Editing a minibinder against a Streptomyces YwqK family antitoxin

The starting design was a 94-residue minibinder that laid its second helix across the strands and loops of a YwqK family antitoxin from a Streptomyces toxin-antitoxin system. The target sequence may represent just one domain of that protein. Every structure and binding outcome here was computed, and nothing was measured.

Target sequence: MTLPRIDIDDPKVDFDDGERLFYQGELFTGEVVEYQGSALVSLETYRDGIVDGPVRQWYEDGTLRAEGTMRAGFPVGESRTHGP

Starting design: EEEVVVEVLERAEEIIESLDLSPDTKSFIFDFYVNKLKHRLKKKIGAEVTVKFDNKGGDVTLTVKSKNSDQVSRAALKLLLSLEKAVAAFEIAQ

This is the structural model for those sequences.
Amino acid sequence: MTLPRIDIDDPKVDFDDGERLFYQGELFTGEVVEYQGSALVSLETYRDGIVDGPVRQWYEDGTLRAEGTMRAGFPVGESRTHGP
Amino acid sequence: EEEVVVEVLERAEEIIESLDLSPDTKSFIFDFYVNKLKHRLKKKIGAEVTVKFDNKGGDVTLTVKSKNSDQVSRAALKLLLSLEKAVAAFEIAQ
């Protein structure tokens, strides 16, 4: 089914010293987005508070800036970065 | 204050550049860790942070404005430790 999605700027989102992401005091599994204004600039997939799965980032104009896949907090396979 | 952040990013780049990975993958890792630093600075410290990414993933500009330079320095050093730990785990898994 669809993973939950939260905004990184949601006040209920927090990090511990070990860089794990929490939502409402619990380790988060799902997608975390970042907006700059109305523009989606980041989508990151988390499992138990650690980035695991697809990551995409965009420039403010909506063009893709970067994409890759993370496994347990580190990239696997090939990643791509793009110029504007 | 900002000098420690610059040093940390330079060392992170050196660590990443030493890996046997494609240039695009190295740029992706570096940009990812810059964004992690940005989010930690904004969420935990309340700093004003601006990040600008170059279109080829080569240059990243991070501007931090905070009244608590000690906390900024500690956050940057923790990011570097996190990167070193991730790299060690990656190298073991190869």

Near the beginning of the binder's second helix, Phe28 covered a patch formed by target Val55, Glu67, Gly68, Met70, Pro75 and Ser79. Binder Ile29 and Phe32 extended this largely nonpolar contact, while binder Asp31 paired with target Arg65. Farther along, the helix turned basic: its Lys36, Lys38, Arg40 and Lys44 formed salt bridges with target Glu19, Glu34, Asp17 and Asp14, respectively. The third helix leaned on target Phe74, and Phe53, on the binder's first strand, lay against target Arg65. Below, residues belong to the binder unless assigned to the target.

The first step combined Phe28Leu and Phe53Tyr, and predicted binding was about the same. The smaller leucine reached only target Val55 and Ser79, while the tyrosine kept target Arg65 and added target Tyr59. Thr25 also lost its hold on target Ser79. Gains and losses may have offset each other, and the starting design remained the template for further edits.

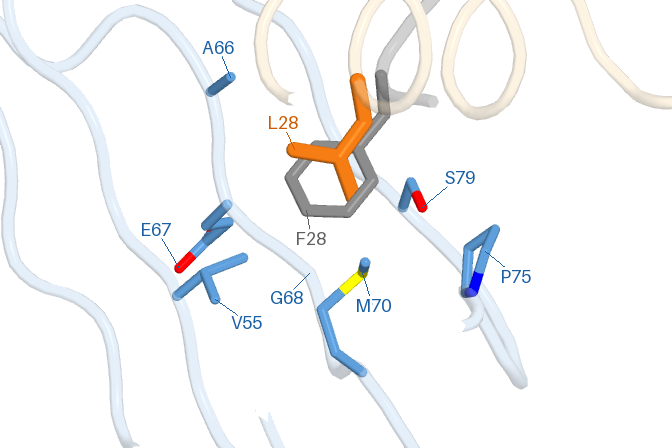
Phe28Leu beside target Val55, Met70, Pro75 and Ser79, with the old side chain gray, the new one orange and target residues blue. Dashes in these pictures mark polar contacts in a single prediction; the description keeps to bonds found in a majority of the models.

Next came Lys38Arg, Phe53Tyr and Phe90Arg, for which the calculation had no real preference. Arg38 preserved the salt bridge to target Glu34, Tyr53 hydrogen-bonded to target Arg65, and Arg90 lay against target Phe74 as the phenylalanine had. Each position kept its partner, which may explain the tie, and the edits were set aside.

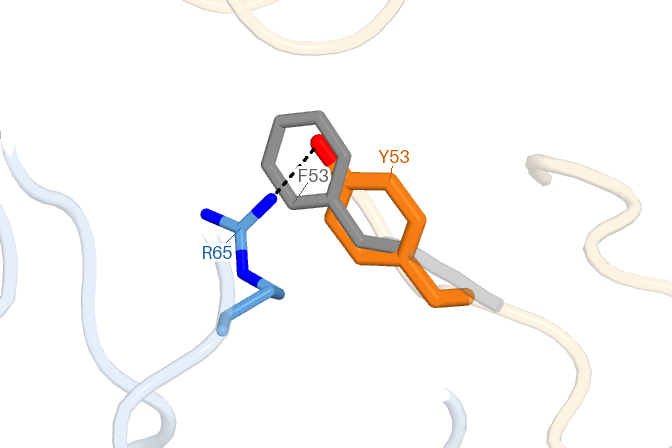
Phe53Tyr next to target Arg65.

Asn35Gln with Val87Leu came out level with the template by the score and was not kept. Either amide at position 35 only grazed target Gln57 and Arg65, so the extra length seemed to buy little. On the third helix, leucine gave up the valine's contact with target Phe74.

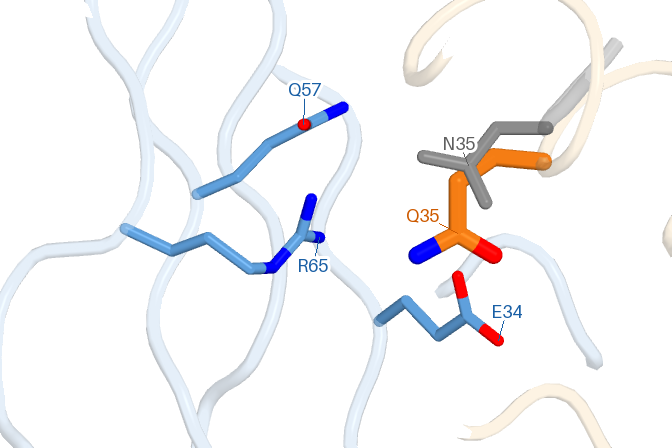
Asn35Gln near target Glu34, Gln57 and Arg65.

Ile29Phe, Leu79His and Ser82Asn together were predicted to improve binding. The larger Phe29 retained target Phe74 and Pro75 and also reached target Met70. On the third helix, two positions that had contributed little now hydrogen-bonded to target Glu19, and Asn82 also bonded to the backbone of target Asp17. Both fuller nonpolar packing and polar partners for an acidic loop could have helped, but their shares could not be separated. This design became the template.

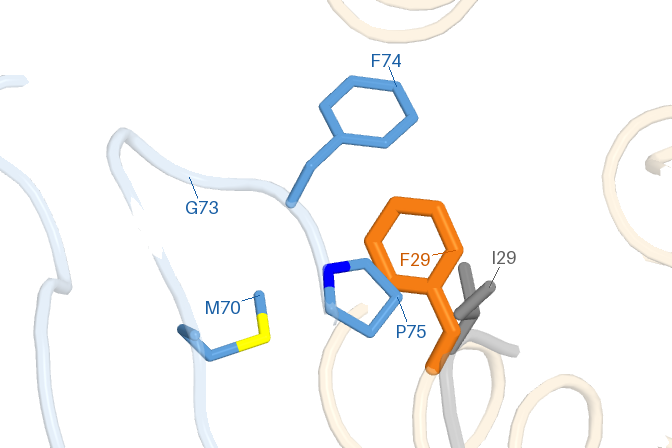
Ile29Phe among target Met70, Gly73, Phe74 and Pro75.

Phe29Trp and His79Tyr made no appreciable difference to the score. Tryptophan stayed against target Phe74 and Pro75 but lost target Met70, and tyrosine reproduced the histidine's hydrogen bond and packing with target Glu19. The bigger rings apparently did much the same job, and the template stood.

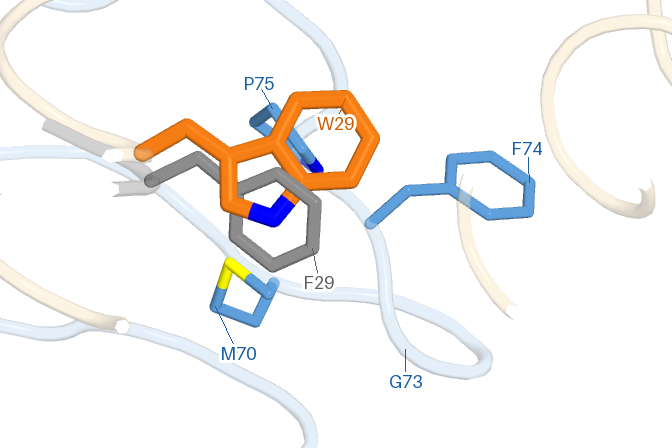
Phe29Trp beside target Met70, Gly73, Phe74 and Pro75.

Phe28Gln, made alone, was neither favored nor disfavored by the calculation. Glutamine gave up much of the ring's broad footprint, settling against target Ala66, Glu67 and Ser79 and hydrogen-bonding to that serine. Thr25 gained a bond to the same serine's backbone. Polar contacts may have compensated for lost packing, but the template kept its phenylalanine.

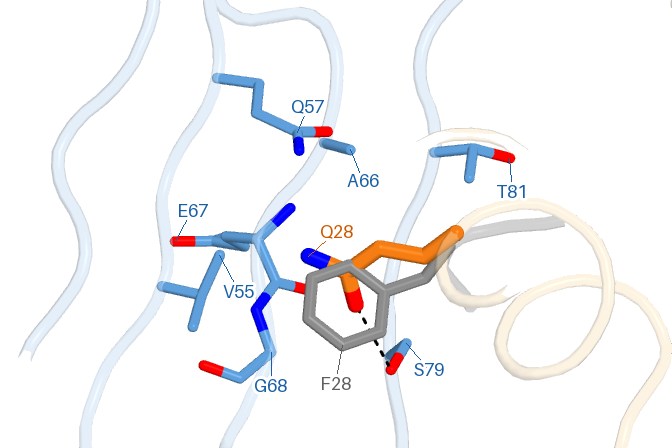
Phe28Gln with target Val55, Ala66, Glu67 and Ser79.

The loop edit Lys56Arg left predicted binding essentially unchanged. Neither side chain made a lasting contact with the target, and the charge was conserved, so there was little reason to expect a difference. Lysine stayed.

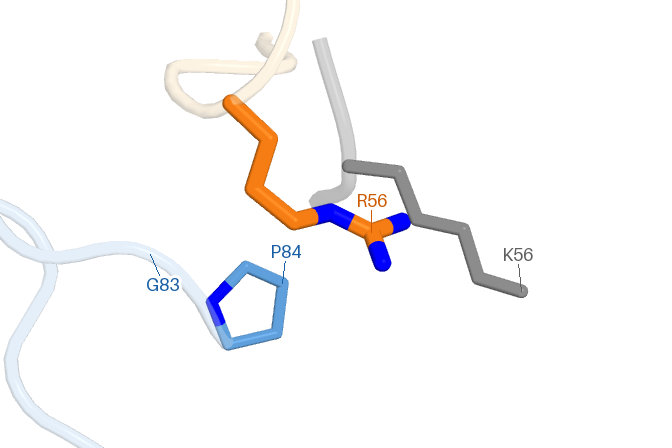
Lys56Arg with target Gly83 and Pro84.

The following step paired Ala86Leu with Phe90Tyr on the third helix, and the calculation favored it. Alanine had only brushed target Phe74, whereas leucine lay against both that ring and target Gly73. Tyr90 maintained the existing contact with target Phe74, and Leu21 joined in. Better enclosure of this aromatic side chain was a plausible cause, although neither edit was tested alone. Both entered the template.

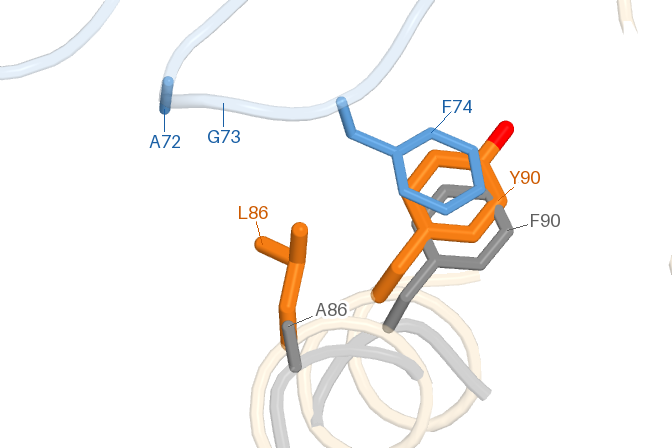
Ala86Leu and Phe90Tyr beside target Ala72, Gly73 and Phe74.

With Phe28Leu and Asn82Asp, the score hardly moved. Leucine again covered less surface, this time target Val55 and Glu67. Aspartate lost the asparagine's bond to the backbone of target Asp17 and put a negative charge near target Glu19. Both changes looked costly, so the tie was not easily explained, though Lys78 did pick up a bond to the same backbone. Neither edit was retained.

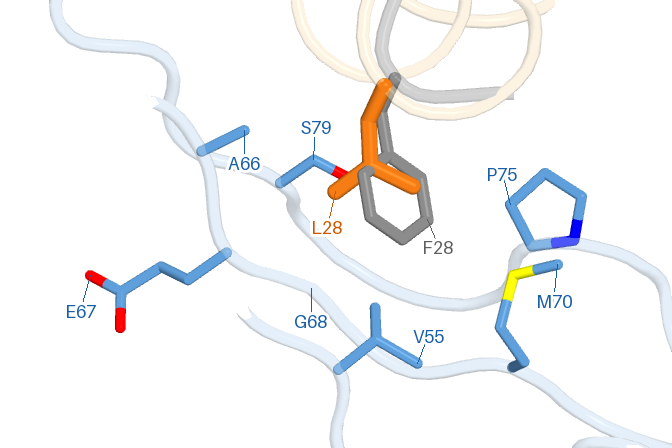
Phe28Leu with target Val55, Glu67, Met70 and Pro75.

Asp24Gln and Phe29Arg were predicted to bind about as well as the template, which stayed in place. Glutamine lost the aspartate's packing against target Arg80 and its hydrogen bond to target Thr81. Arginine left target Met70 and Phe74 but kept target Pro75 and bonded to the backbone of target Gly73. That bond, and a salt bridge from Lys78 to target Asp17, may have made up the difference.

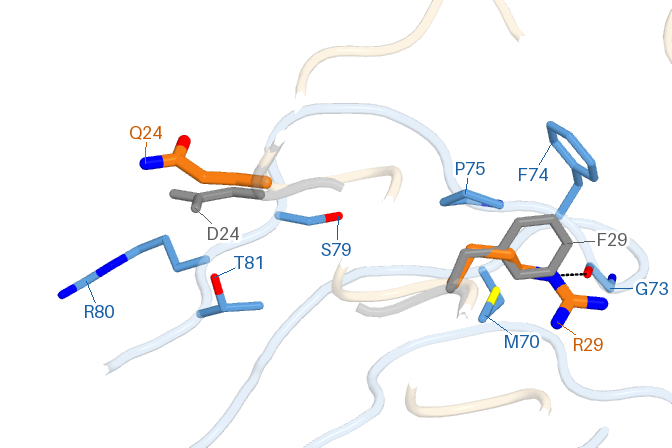
Phe29Arg and Asp24Gln with target Gly73, Phe74, Pro75, Arg80 and Thr81.

Ser27Thr, a single edit early in the second helix, was superior by the score. Both residues rested against target Thr81, and no contacts changed elsewhere, so the contacts did not explain the gain. Threonine's extra methyl group might have made a closer fit. The edit was carried forward.

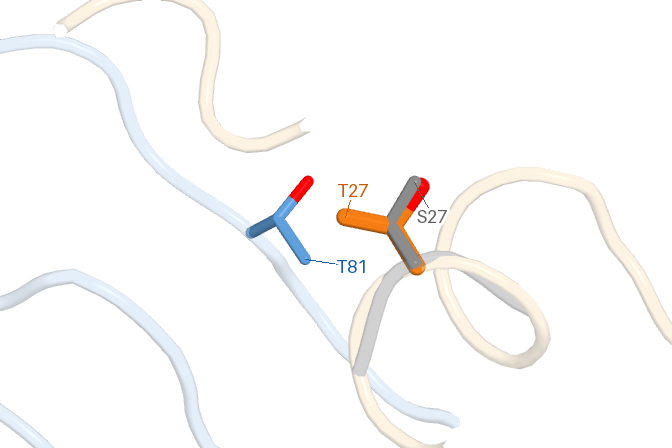
Ser27Thr next to target Thr81.

Asp31Ser with Phe53Pro was neutral in the calculation. Serine replaced the salt bridge to target Arg65 with hydrogen bonds to target Gln57 and Arg65, while proline still touched that arginine. The charge pair thus seemed replaceable, at least in this combination. The template was unchanged.

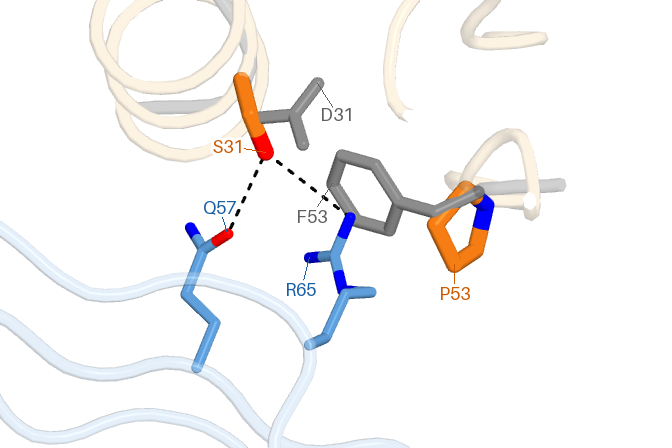
Asp31Ser and Phe53Pro near target Gln57 and Arg65.

Asp31Leu and His39Asn came next and were predicted to improve binding. Leucine traded the salt bridge for packing along target Arg65, whose side chain offers a nonpolar stem, and its backbone hydrogen-bonded to target Gln57. Asn39 lost the histidine's contact with target Phe15 but kept target Ile8 and the hydrogen bond to target Glu34. Lys43 now also reached target Ile8, and Phe53 reached target Tyr59. The helix may have seated more snugly, through either edit or both, and the pair joined the template.

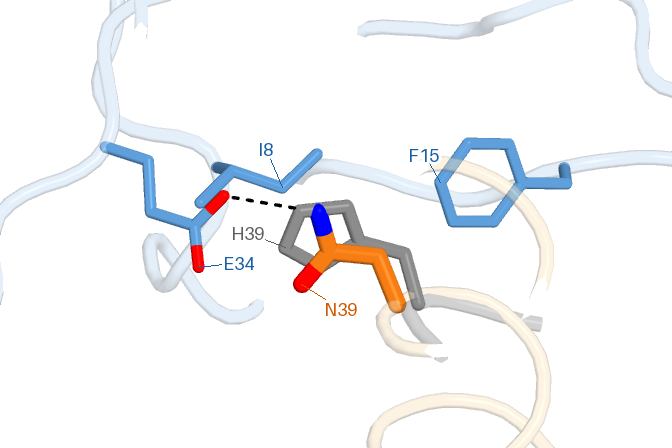
His39Asn among target Ile8, Phe15 and Glu34.

The calculation was indifferent to Arg40Leu with Arg74Lys. In the template, Arg40 bonded to the backbone of target Asp16 and Asp17 and formed a salt bridge with target Glu19. Leucine substituted packing against target Phe15 and Glu19, perhaps an even exchange. Position 74, on the third helix, had no persistent partner on the target either way. Both edits were dropped.

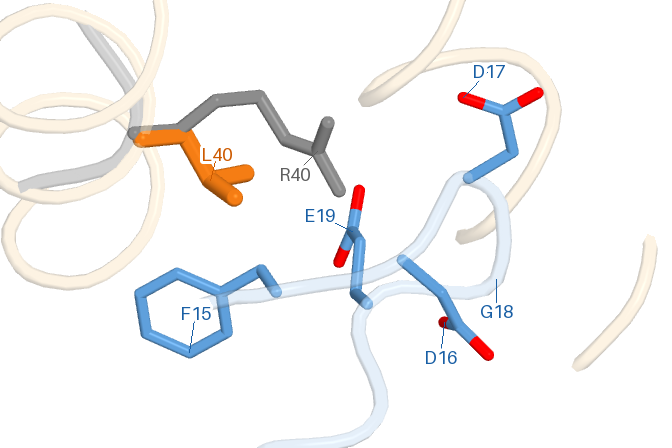
Arg40Leu beside the target stretch from Phe15 to Glu19.

Phe32Val, Ala75Ile and Lys78Asn roughly matched the template by the score and did not replace it. Phe32 had rested on target Glu44, Val51 and Met70, a region that valine only skimmed. Asn78 loosened the contact with target Asp17, and position 75 remained unengaged. A new salt bridge from Arg74 to target Asp17 may have helped, but the contacts did not fully explain why the losses were tolerated.

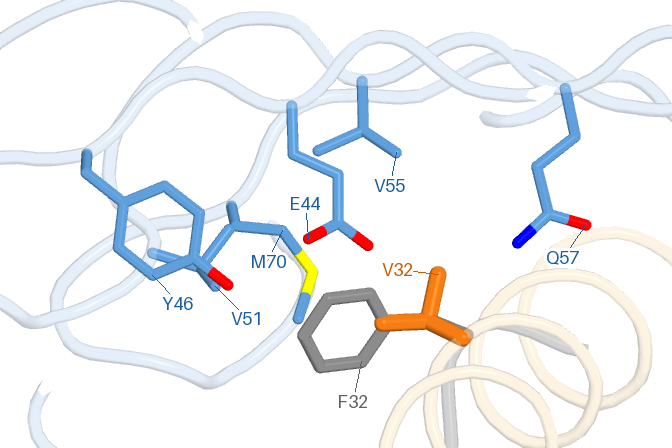
Phe32Val with target Glu44, Val51, Val55 and Met70.

Lys36Pro, Asp54Glu and Lys56Asp were predicted to impair binding severely. Proline removed the lysine's hydrogen bond to target Tyr46, while the two loop positions made at most glancing contacts before and after. Asn39 lost its bond to target Glu34, and Leu21 and Asp24 slipped off target Phe74 and Arg80, respectively. Proline lacks the backbone hydrogen that holds a helix together, so distortion of the second helix was a likely cause, though the edit was not isolated. The template was retained.

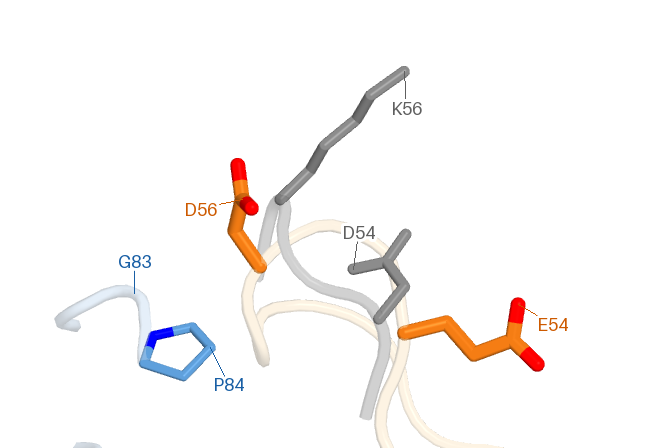
Lys56Asp and Asp54Glu with target Gly83 and Pro84.

The design carrying Phe28Lys and Tyr90Asp was far inferior by the score and was discarded. Lysine abandoned most of the ring's patch for target Ala66 and Glu67. Asp90 still touched target Phe74 and gained a salt bridge to target Arg80, but Asp24 and Thr27 lost their contacts with target Thr81, and Asp24 also left target Arg80. Leucine and glutamine had been tolerated at position 28, and arginine at 90, so ring loss alone seemed an insufficient reason. The cost may have come from placing these particular charges near nonpolar surface.

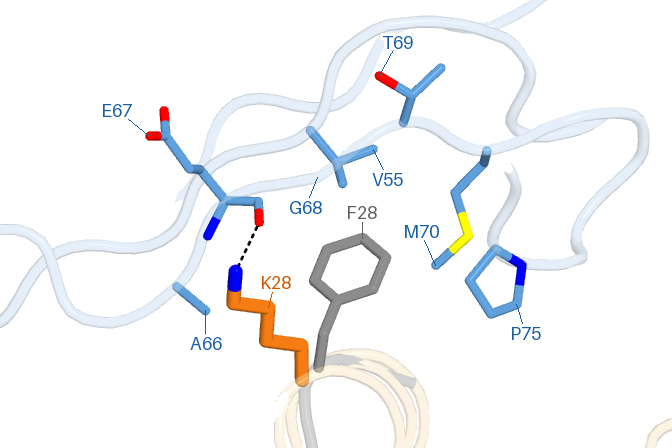
Phe28Lys with target Val55, Ala66, Glu67, Met70 and Pro75.

Arg40Leu on its own had little effect on predicted binding. Leucine again exchanged the arginine's hydrogen bonds and salt bridge for packing against target Phe15 and Glu19, and Lys36 shifted from target Tyr46 to target Phe15. This suggested that the site accepted either kind of chemistry. Arginine stayed in the template.

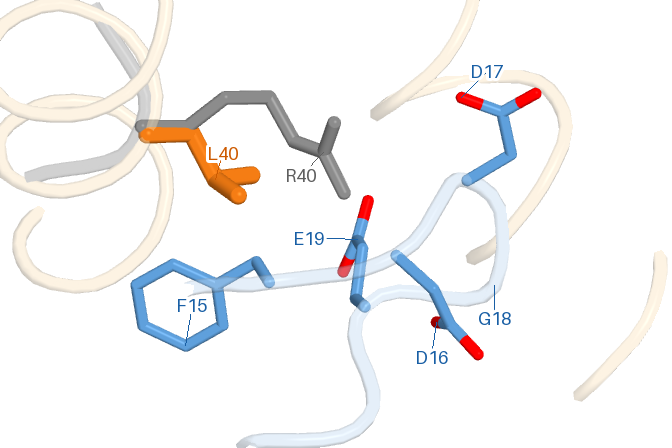
Arg40Leu with target Phe15, Asp16, Asp17, Gly18 and Glu19.

The best design overall therefore carried Ser27Thr, Ile29Phe, Asp31Leu, His39Asn, Leu79His, Ser82Asn, Ala86Leu and Phe90Tyr. It was far superior to the start by the score, and its interface was predicted with confidence.

Final design: EEEVVVEVLERAEEIIESLDLSPDTKTFFFLFYVNKLKNRLKKKIGAEVTVKFDNKGGDVTLTVKSKNSDQVSRAALKHLLNLEKLVAAYEIAQ

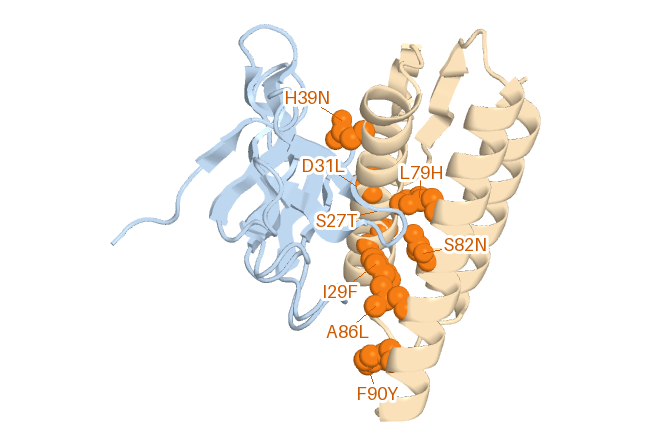
The final complex, with the target pale blue, the binder pale orange and side chains that differ from the start as orange spheres.

For this target, the predictions favored a second helix with a largely nonpolar early section and a polar, basic end. Phe28, Phe29 and Phe32 covered the surface around target Met70, although substitutions at each were tolerated. Threonine was preferred to serine at position 27, against target Thr81, the only gain traced to a single edit. Leu31 along target Arg65 and Asn39 beside target Glu34 were favored as a pair. Lys38, Arg40 and Lys44 met the target's acidic side chains, with leucine an equal alternative at 40, and Lys43 bonded to the target's backbone. Positions 43 and 44 were never varied.

On the third helix, the favored combinations placed hydrogen-bonding side chains at 79 and 82, facing the target loop that carries Asp17 and Glu19, and leucine and tyrosine at 86 and 90, around target Phe74. Simply enlarging a side chain that already reached its partner often brought nothing. What the predictions argued against most strongly were the combinations that put proline at 36, within the main binding helix, or lysine at 28 together with aspartate at 90, beside the target's nonpolar patch.